# A minibinder on the surface of a flavin reductase

The surface covered by this binder centres on a short, partly polar helix of the target, a flavin reductase family protein from Alphaproteobacteria. An acidic loop lies to one side, and strands bearing nonpolar and aromatic side chains to the other. The 91-residue binder meets this surface with two helices and long loops.

Target: MLDQQQFKKIASHWASGVAIVSAAGGAEGASGLTITSVTSLSLDPPQYLICLDQKSATLAAIRESGMFCINYLKHTQQAVSQVFATKNPEKLEQLTGQTARGVPCVEDALAIIECEVDTIHAGGDHIIIIGNVLSAESEGGDPLVYFRGGYRELTQAI

Starting binder: GLSEEEKAEIARRFKAQLEKDLAEVKEQAANVPDEPVKPPGAKRELTKEERREKLLRLARLAEEILEKLDKEGYDAVLDDDGDSRILFQPN

Here is the predicted structure of the unmutated complex.
Amino acid sequence: MLDQQQFKKIASHWASGVAIVSAAGGAEGASGLTITSVTSLSLDPPQYLICLDQKSATLAAIRESGMFCINYLKHTQQAVSQVFATKNPEKLEQLTGQTARGVPCVEDALAIIECEVDTIHAGGDHIIIIGNVLSAESEGGDPLVYFRGGYRELTQAI
Amino acid sequence: GLSEEEKAEIARRFKAQLEKDLAEVKEQAANVPDEPVKPPGAKRELTKEERREKLLRLARLAEEILEKLDKEGYDAVLDDDGDSRILFQPN
């Protein structure tokens, strides 16, 4: 079997944005976690897909509340990404925004996609969550990018 | 595992990028436009001072992480959440 470090190294060659998935619920009343396992899925109905570790406190919050937000990060928000990659409960202080339906979110993110859970599926040691998009908002600016174990930013357009 | 040399390089690279971000955030805070806006995730339009305060808060968060990097090196960027992120491993 491919060892985990070798697998992570290979997987990191697919450049991606960086997102925080956030939800109300759970032991702390809210939860958030840095992910790169996010993609748009469907246009009709509008859907997103995320993958969370089956042991995630954020997964537990999503199961409890039935809702979540995907918060795309700007290139200047590397610190936010790092904070939500830890178990430090102070990370929840960074959930300073809230959607109209009360889902906690990262204020001033590049984009915020509010979802309600549609279906949940097993995928090895992770859980696949498909969410119906209830609302989305964005602003201009450049994304935070992840590639080969590091945070990157876009160069000028070619 | 990572060698001590690999850990040091990862920390150095992370620090350099975070310092660049910090400088940009401070510049944005100094140049917040006068007109109120409603950024993503806000409940209402924010004033210039409210937006500036949020940028300064992000800058302080970055400064805190830079201090940890100076003291702890690679250990400051270790993902310890227990959630395995296939694609989010700075090391």
């Amino acid at each position: 079997m491919l060892d985990q470090q070798q697998f992570k190294k290979i997987a990191s060659h697919w450049a991606s944005g960086v997102a925080i998935v956030s939800a109300a619920g759970g032991a702390e009343g809210a939860s958030g976690l840095t992910i790169t396992s996010v993609t748009s899925l469907s246009l009709d109905p509008p859907q997103y897909l995320i993958c969370l570790d089956q042991k995630s406190a954020t997964l537990a919050a999503i199961r409890e509340s039935g809702m979540f937000c995907i918060n795309y990060l700007k290139h200047t928000q590397q610190a936010v990404s790092q904070v939500f990659a830890t178990k430090n409960p102070e990370k929840l202080e960074q959930l300073t925004g809230q959607t109209a339906r009360g889902v906690p979110c990262v204020e001033d993110a590049l984009a915020i996609i509010e979802c309600e859970v549609d279906t949940i599926h097993a995928g090895g040691d992770h859980i696949i969550i498909i969410g119906n998009v209830l609302s989305a908002e964005s602003e201009g600016g450049d994304p935070l990018v992840y590639f080969r174990g590091g945070y990157r930013e876009l160069t000028q357009a070619i | 595992g990572l060698s001590e040399e690999e850990k040091a390089e990862i920390a150095r690279r992370f620090k350099a990028q975070l310092e660049k971000d910090l400088a940009e955030v401070k510049e944005q805070a100094a140049n917040v436009p006068d007109e109120p806006v409603k950024p993503p995730g806000a409940k209402r339009e924010l004033t210039k001072e409210e937006r500036r305060e949020k940028l300064l808060r992000l800058a302080r968060l970055a400064e805190e992480i830079l201090e940890k990097l100076d003291k702890e090196g690679y250990d400051a960027v270790l993902d310890d959440d227990g959630d395995s992120r296939i694609l989010f491993q700075p090391n």

All structures and binding outcomes here are computed predictions, with no measured affinities behind them. Each mutant is built on and compared with the working design, the best binder so far.

## Helix 1 opposite target Q78

The first mutation is L18Y, in helix 1, where leucine rests against target Q78. The mutant is a poorer predicted binder and is set aside. The tyrosine lies against target Q82 and V83, the binder moves, and its F14 loses target Q78 and Y151. The larger ring probably cannot fit where leucine does.

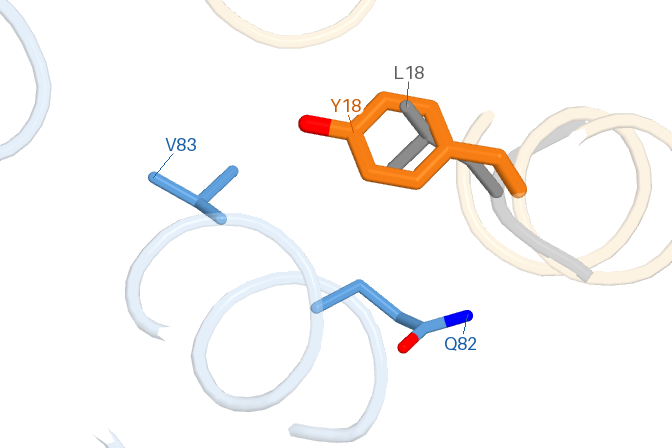
L18Y beside target Q82 and V83, with the old side chain in gray, the new one in orange and target residues in blue. The close-ups each come from a single predicted structure, whose polar contacts are dashed; some don't hold up in repeat predictions, and the text doesn't count them.

The next mutant combines L18I, L46R and A62P. Besides L18's contact with target Q78, loop residue L46 grazes target E107, and A62 in helix 2 grazes target A79. The modelled interface deteriorates sharply, and no reliable placement emerges. Proline lacks the backbone NH that a helix needs, which makes A62P a suspect, though its effect is not isolated.

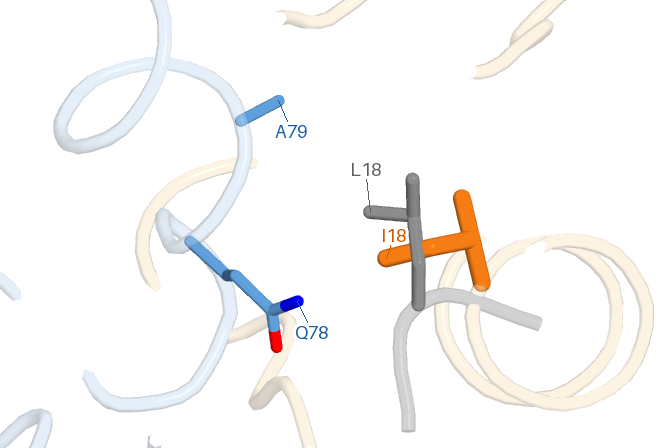
L18I with target Q78 and A79, overlaid on the working design's pose.

## The helices and the C-terminal loop

L61I, S84H and P90V come together. L61, in helix 2, touches target A79, V80 and V83. In the C-terminal loop, the backbone of S84 hydrogen-bonds to target H126, and P90 brushes target Y146 and G149. Predicted affinity falls. In the altered pose, I61 meets target Q94, H84 has no lasting partner, and V90 skims target T36 and S37. Leaving the nonpolar patch around target V83 may be costly, but any of the three could be responsible.

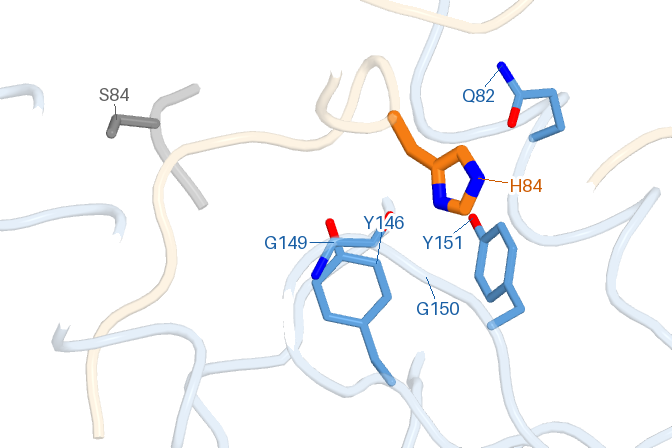
S84H with target Q82, Y146, G149, G150 and Y151.

F14I replaces a helix 1 ring that contacts target Q78, Q82 and Y151. The mutation is predicted to be neutral and is not kept. Isoleucine hardly reaches the two glutamines, while binder L18 picks up target A79. The ring seems dispensable in this pose.

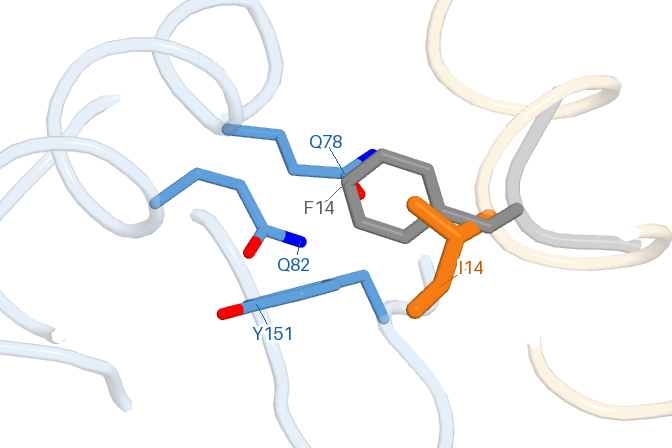
F14I with target Q78, Q82 and Y151.

Q89Y alters a loop residue that touches target K8 and hydrogen-bonds through its backbone to target Y146. Predicted affinity holds steady, so glutamine stays. The tyrosine settles against target Q5 instead, perhaps trading one modest contact for another.

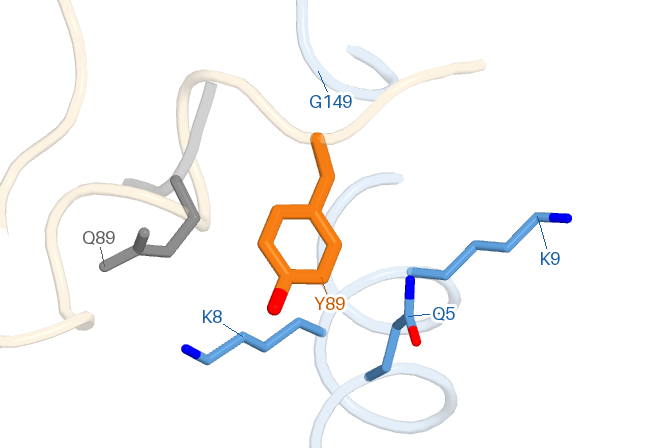
Q89Y with target Q5, K8, K9 and G149.

D83E lengthens an acidic loop residue that lies against target L33 and S56. This mutant is a better predicted binder and becomes the working design. Glutamate makes only light contact with target L33, so the contacts do not explain the gain. The extra methylene might give the charge more room to stay solvated.

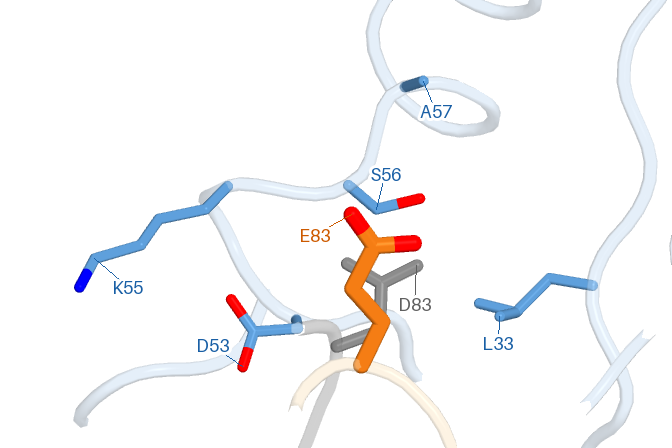
D83E with target L33, D53, K55, S56 and A57.

Next door, S84M replaces a serine that now just brushes target T34. The mutation is predicted to be deleterious. Methionine reaches target G149 and its backbone bonds to target Y146, but the binder shifts and its P39 loses target D108. Together with the earlier histidine mutant, this suggests that a large side chain here displaces the loop.

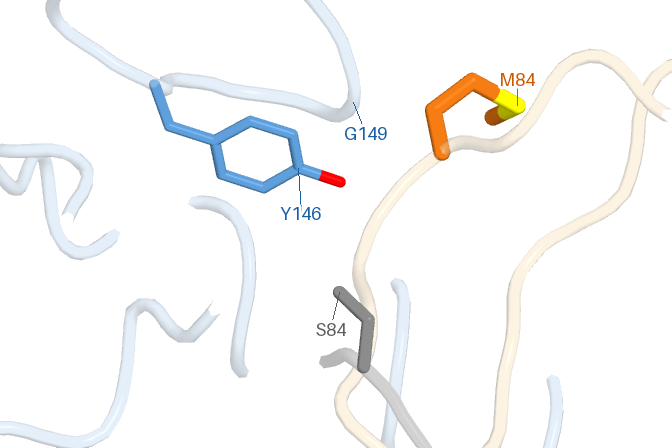
S84M with target Y146 and G149.

## The target's central helix and its surroundings

D21N and E24Q remove two charges from helix 1, while L46K adds one to a loop. D21 touches target T76. E24 contacts target T76, hydrogen-bonds to target H75 and sits near the similarly charged target E153. L46 grazes target E107. The modelled interface improves greatly, and all three mutations join the working design.

The binder resettles with N21 against target Q78 and A79, hydrogen-bonded to target Q82. Q24 bonds to target Q78, and the backbones of F14 and L18 bond to target Q82. K46 takes over the salt bridge to target E107 from binder K54. Amides can both donate and accept hydrogen bonds, which plausibly suits this glutamine-rich helix, and repulsion from target E153 is relieved. No single mutation can be given the credit.

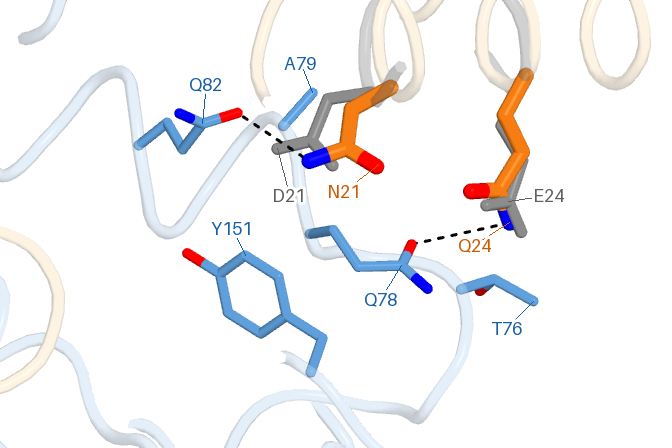
D21N and E24Q with target T76, Q78, A79, Q82 and Y151.

Another mutant combines L58R, E64K and I86L. In helix 2, L58 covers target A79, V80, V83 and Q94, and E64 lies near the acidic target E90. Loop residue I86 nestles among target V18, T36, Y146 and Y151, with a backbone hydrogen bond to Y146. Predicted affinity falls steeply. R58 hydrogen-bonds to target Q94 and the backbone of target E107, and K64 pairs with target E90. However, the binder is repositioned, L86 moves to target T34, and F14 loses its bond to target Q82. The new polar contacts probably cannot repay the lost nonpolar packing.

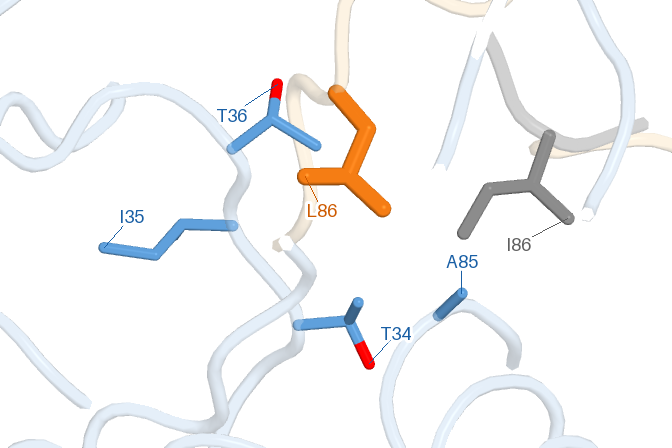
I86L with target T34, I35, T36 and A85.

L18R changes a leucine that now leans on target Q82 and bonds to it through the backbone. The result is a much poorer predicted binder. Arginine still touches target Q82, but the backbone bonds from positions 14 and 18 both disappear. Like tyrosine, it may be too large for this site, and it also brings a charge.

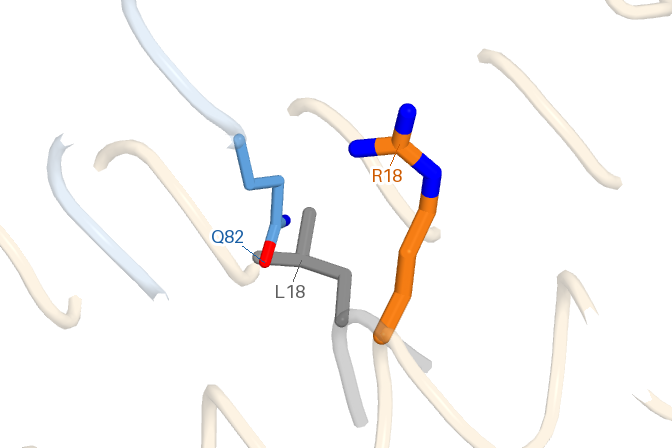
L18R with target Q82.

R13Q removes a helix 1 charge that has no persistent target partner. The modelled interface is essentially unchanged, and arginine is retained. Glutamine finds no partner either, so the position probably contributes little.

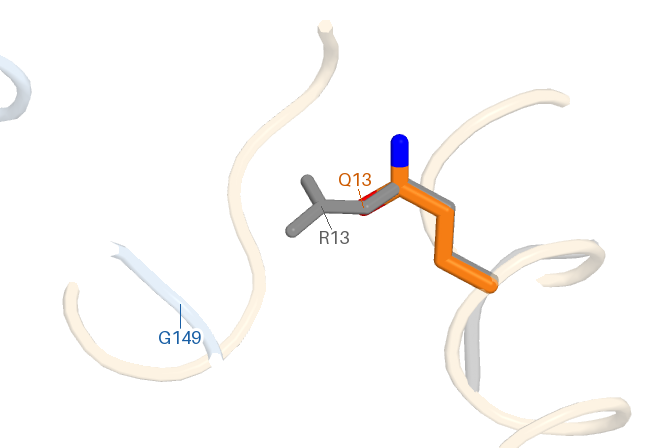
R13Q with target G149.

## The loops and the edge of helix 1

L78F enlarges a loop residue that skims target A85, T86 and K87. It is predicted to be neutral and is not adopted. The ring rests on target T86, and binder D79 reaches target K87, but these contacts apparently add little.

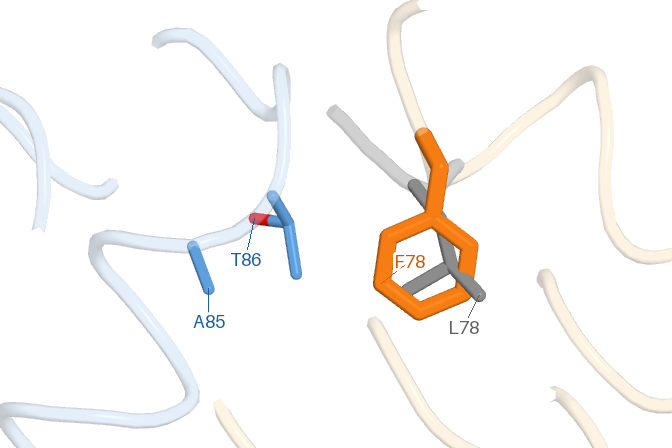
L78F with target A85 and T86.

G41Y is combined with E64K and the reversion E83D. Loop residue G41 makes backbone-to-backbone hydrogen bonds with target Q98 and E107, E64 is near target E90, and E83 touches target L33. The set is predicted to be strongly deleterious, and the binder cannot be placed with confidence. Tyrosine may obstruct the close backbone approach that glycine allows. Yet the mutant also undoes an earlier gain and shares E64K with another large loss, so the cause is uncertain.

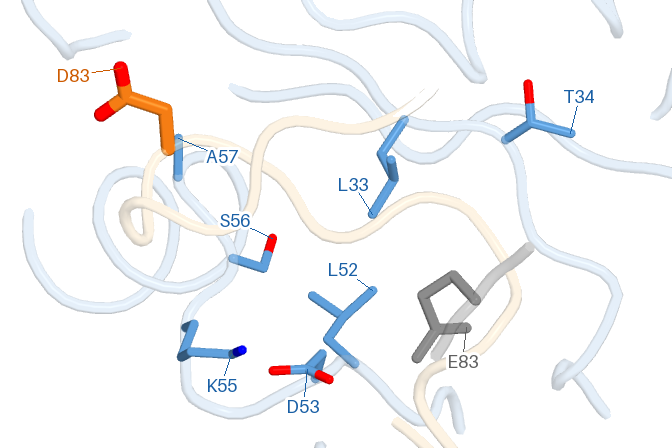
E83D with target L33, T34, L52, D53, K55, S56 and A57, overlaid on the working design's pose.

Q24Y replaces the helix 1 amide that hydrogen-bonds to target Q78. The modelled interface deteriorates markedly. Tyrosine lies against target H75 and E153 and bonds to the latter, while the binder moves and F14 loses its bond to target Q82. The ring seems to draw helix 1 back toward its earlier partners, away from the glutamine network.

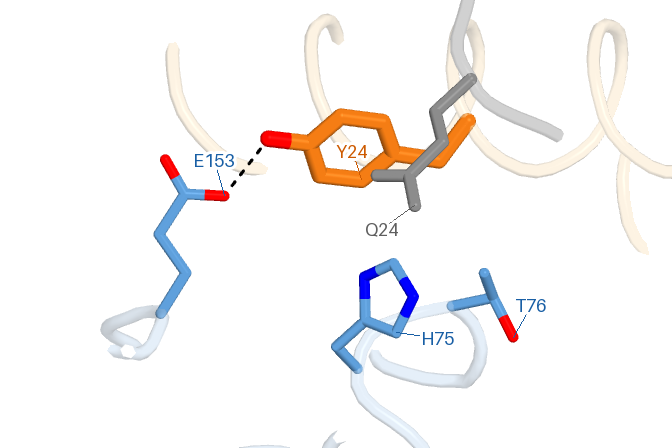
Q24Y with target H75, T76 and E153.

I86L is now tested alone, at the loop position set among target V18, T36, Y146 and Y151. Predicted affinity neither rises nor falls appreciably, and isoleucine stays. Leucine only brushes target K8 and Y146, but binder L87 gains target T34, perhaps in compensation. The earlier loss with this mutation therefore more likely came from L58R, E64K or the combination.

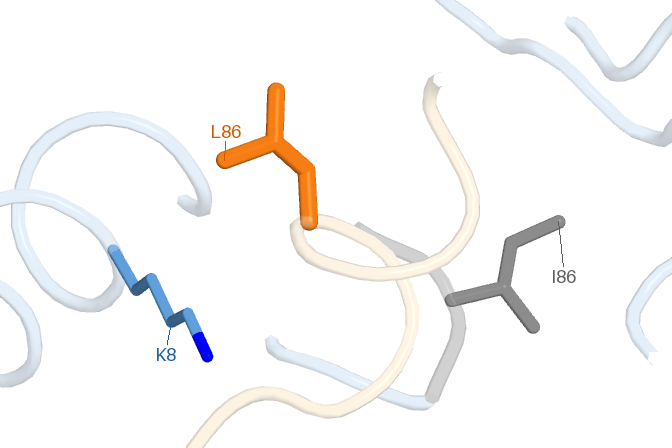
I86L with target K8.

## The whole interface

The best design carries D21N, E24Q, L46K and D83E. It is a far better predicted binder than the starting design, with a confidently modelled interface.

Final binder: GLSEEEKAEIARRFKAQLEKNLAQVKEQAANVPDEPVKPPGAKREKTKEERREKLLRLARLAEEILEKLDKEGYDAVLDDDGESRILFQPN

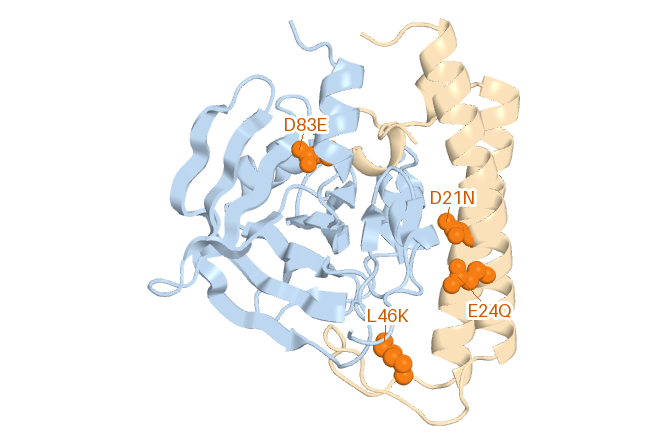
The final complex, with the target in pale blue, the binder in pale orange and the side chains that differ from the start as orange spheres.

Against target Q78 and Q82, the predictions favor neutral amides at binder positions 21 and 24, with leucine at 18. The patch around target V83 appears to suit nonpolar side chains at 58 and 61. The target's acidic E107 and D108 are met by lysines at 46 and 54 and by backbone bonding from glycine at 41, although none of these was tested alone. In the C-terminal loop, the predictions favor glutamate over aspartate at 83 and a small residue at 84, and accept either isoleucine or leucine at 86. Positions 13, 14, 78 and 89 each tolerate the substitution tried.

The predictions argue against bulky replacements at 18, 24 and 84 and, less certainly, against arginine at 58, lysine at 64, proline in helix 2 or a ring at 41. A new salt bridge or hydrogen bond is unlikely to help if it pulls helix 1 away from the target's glutamines.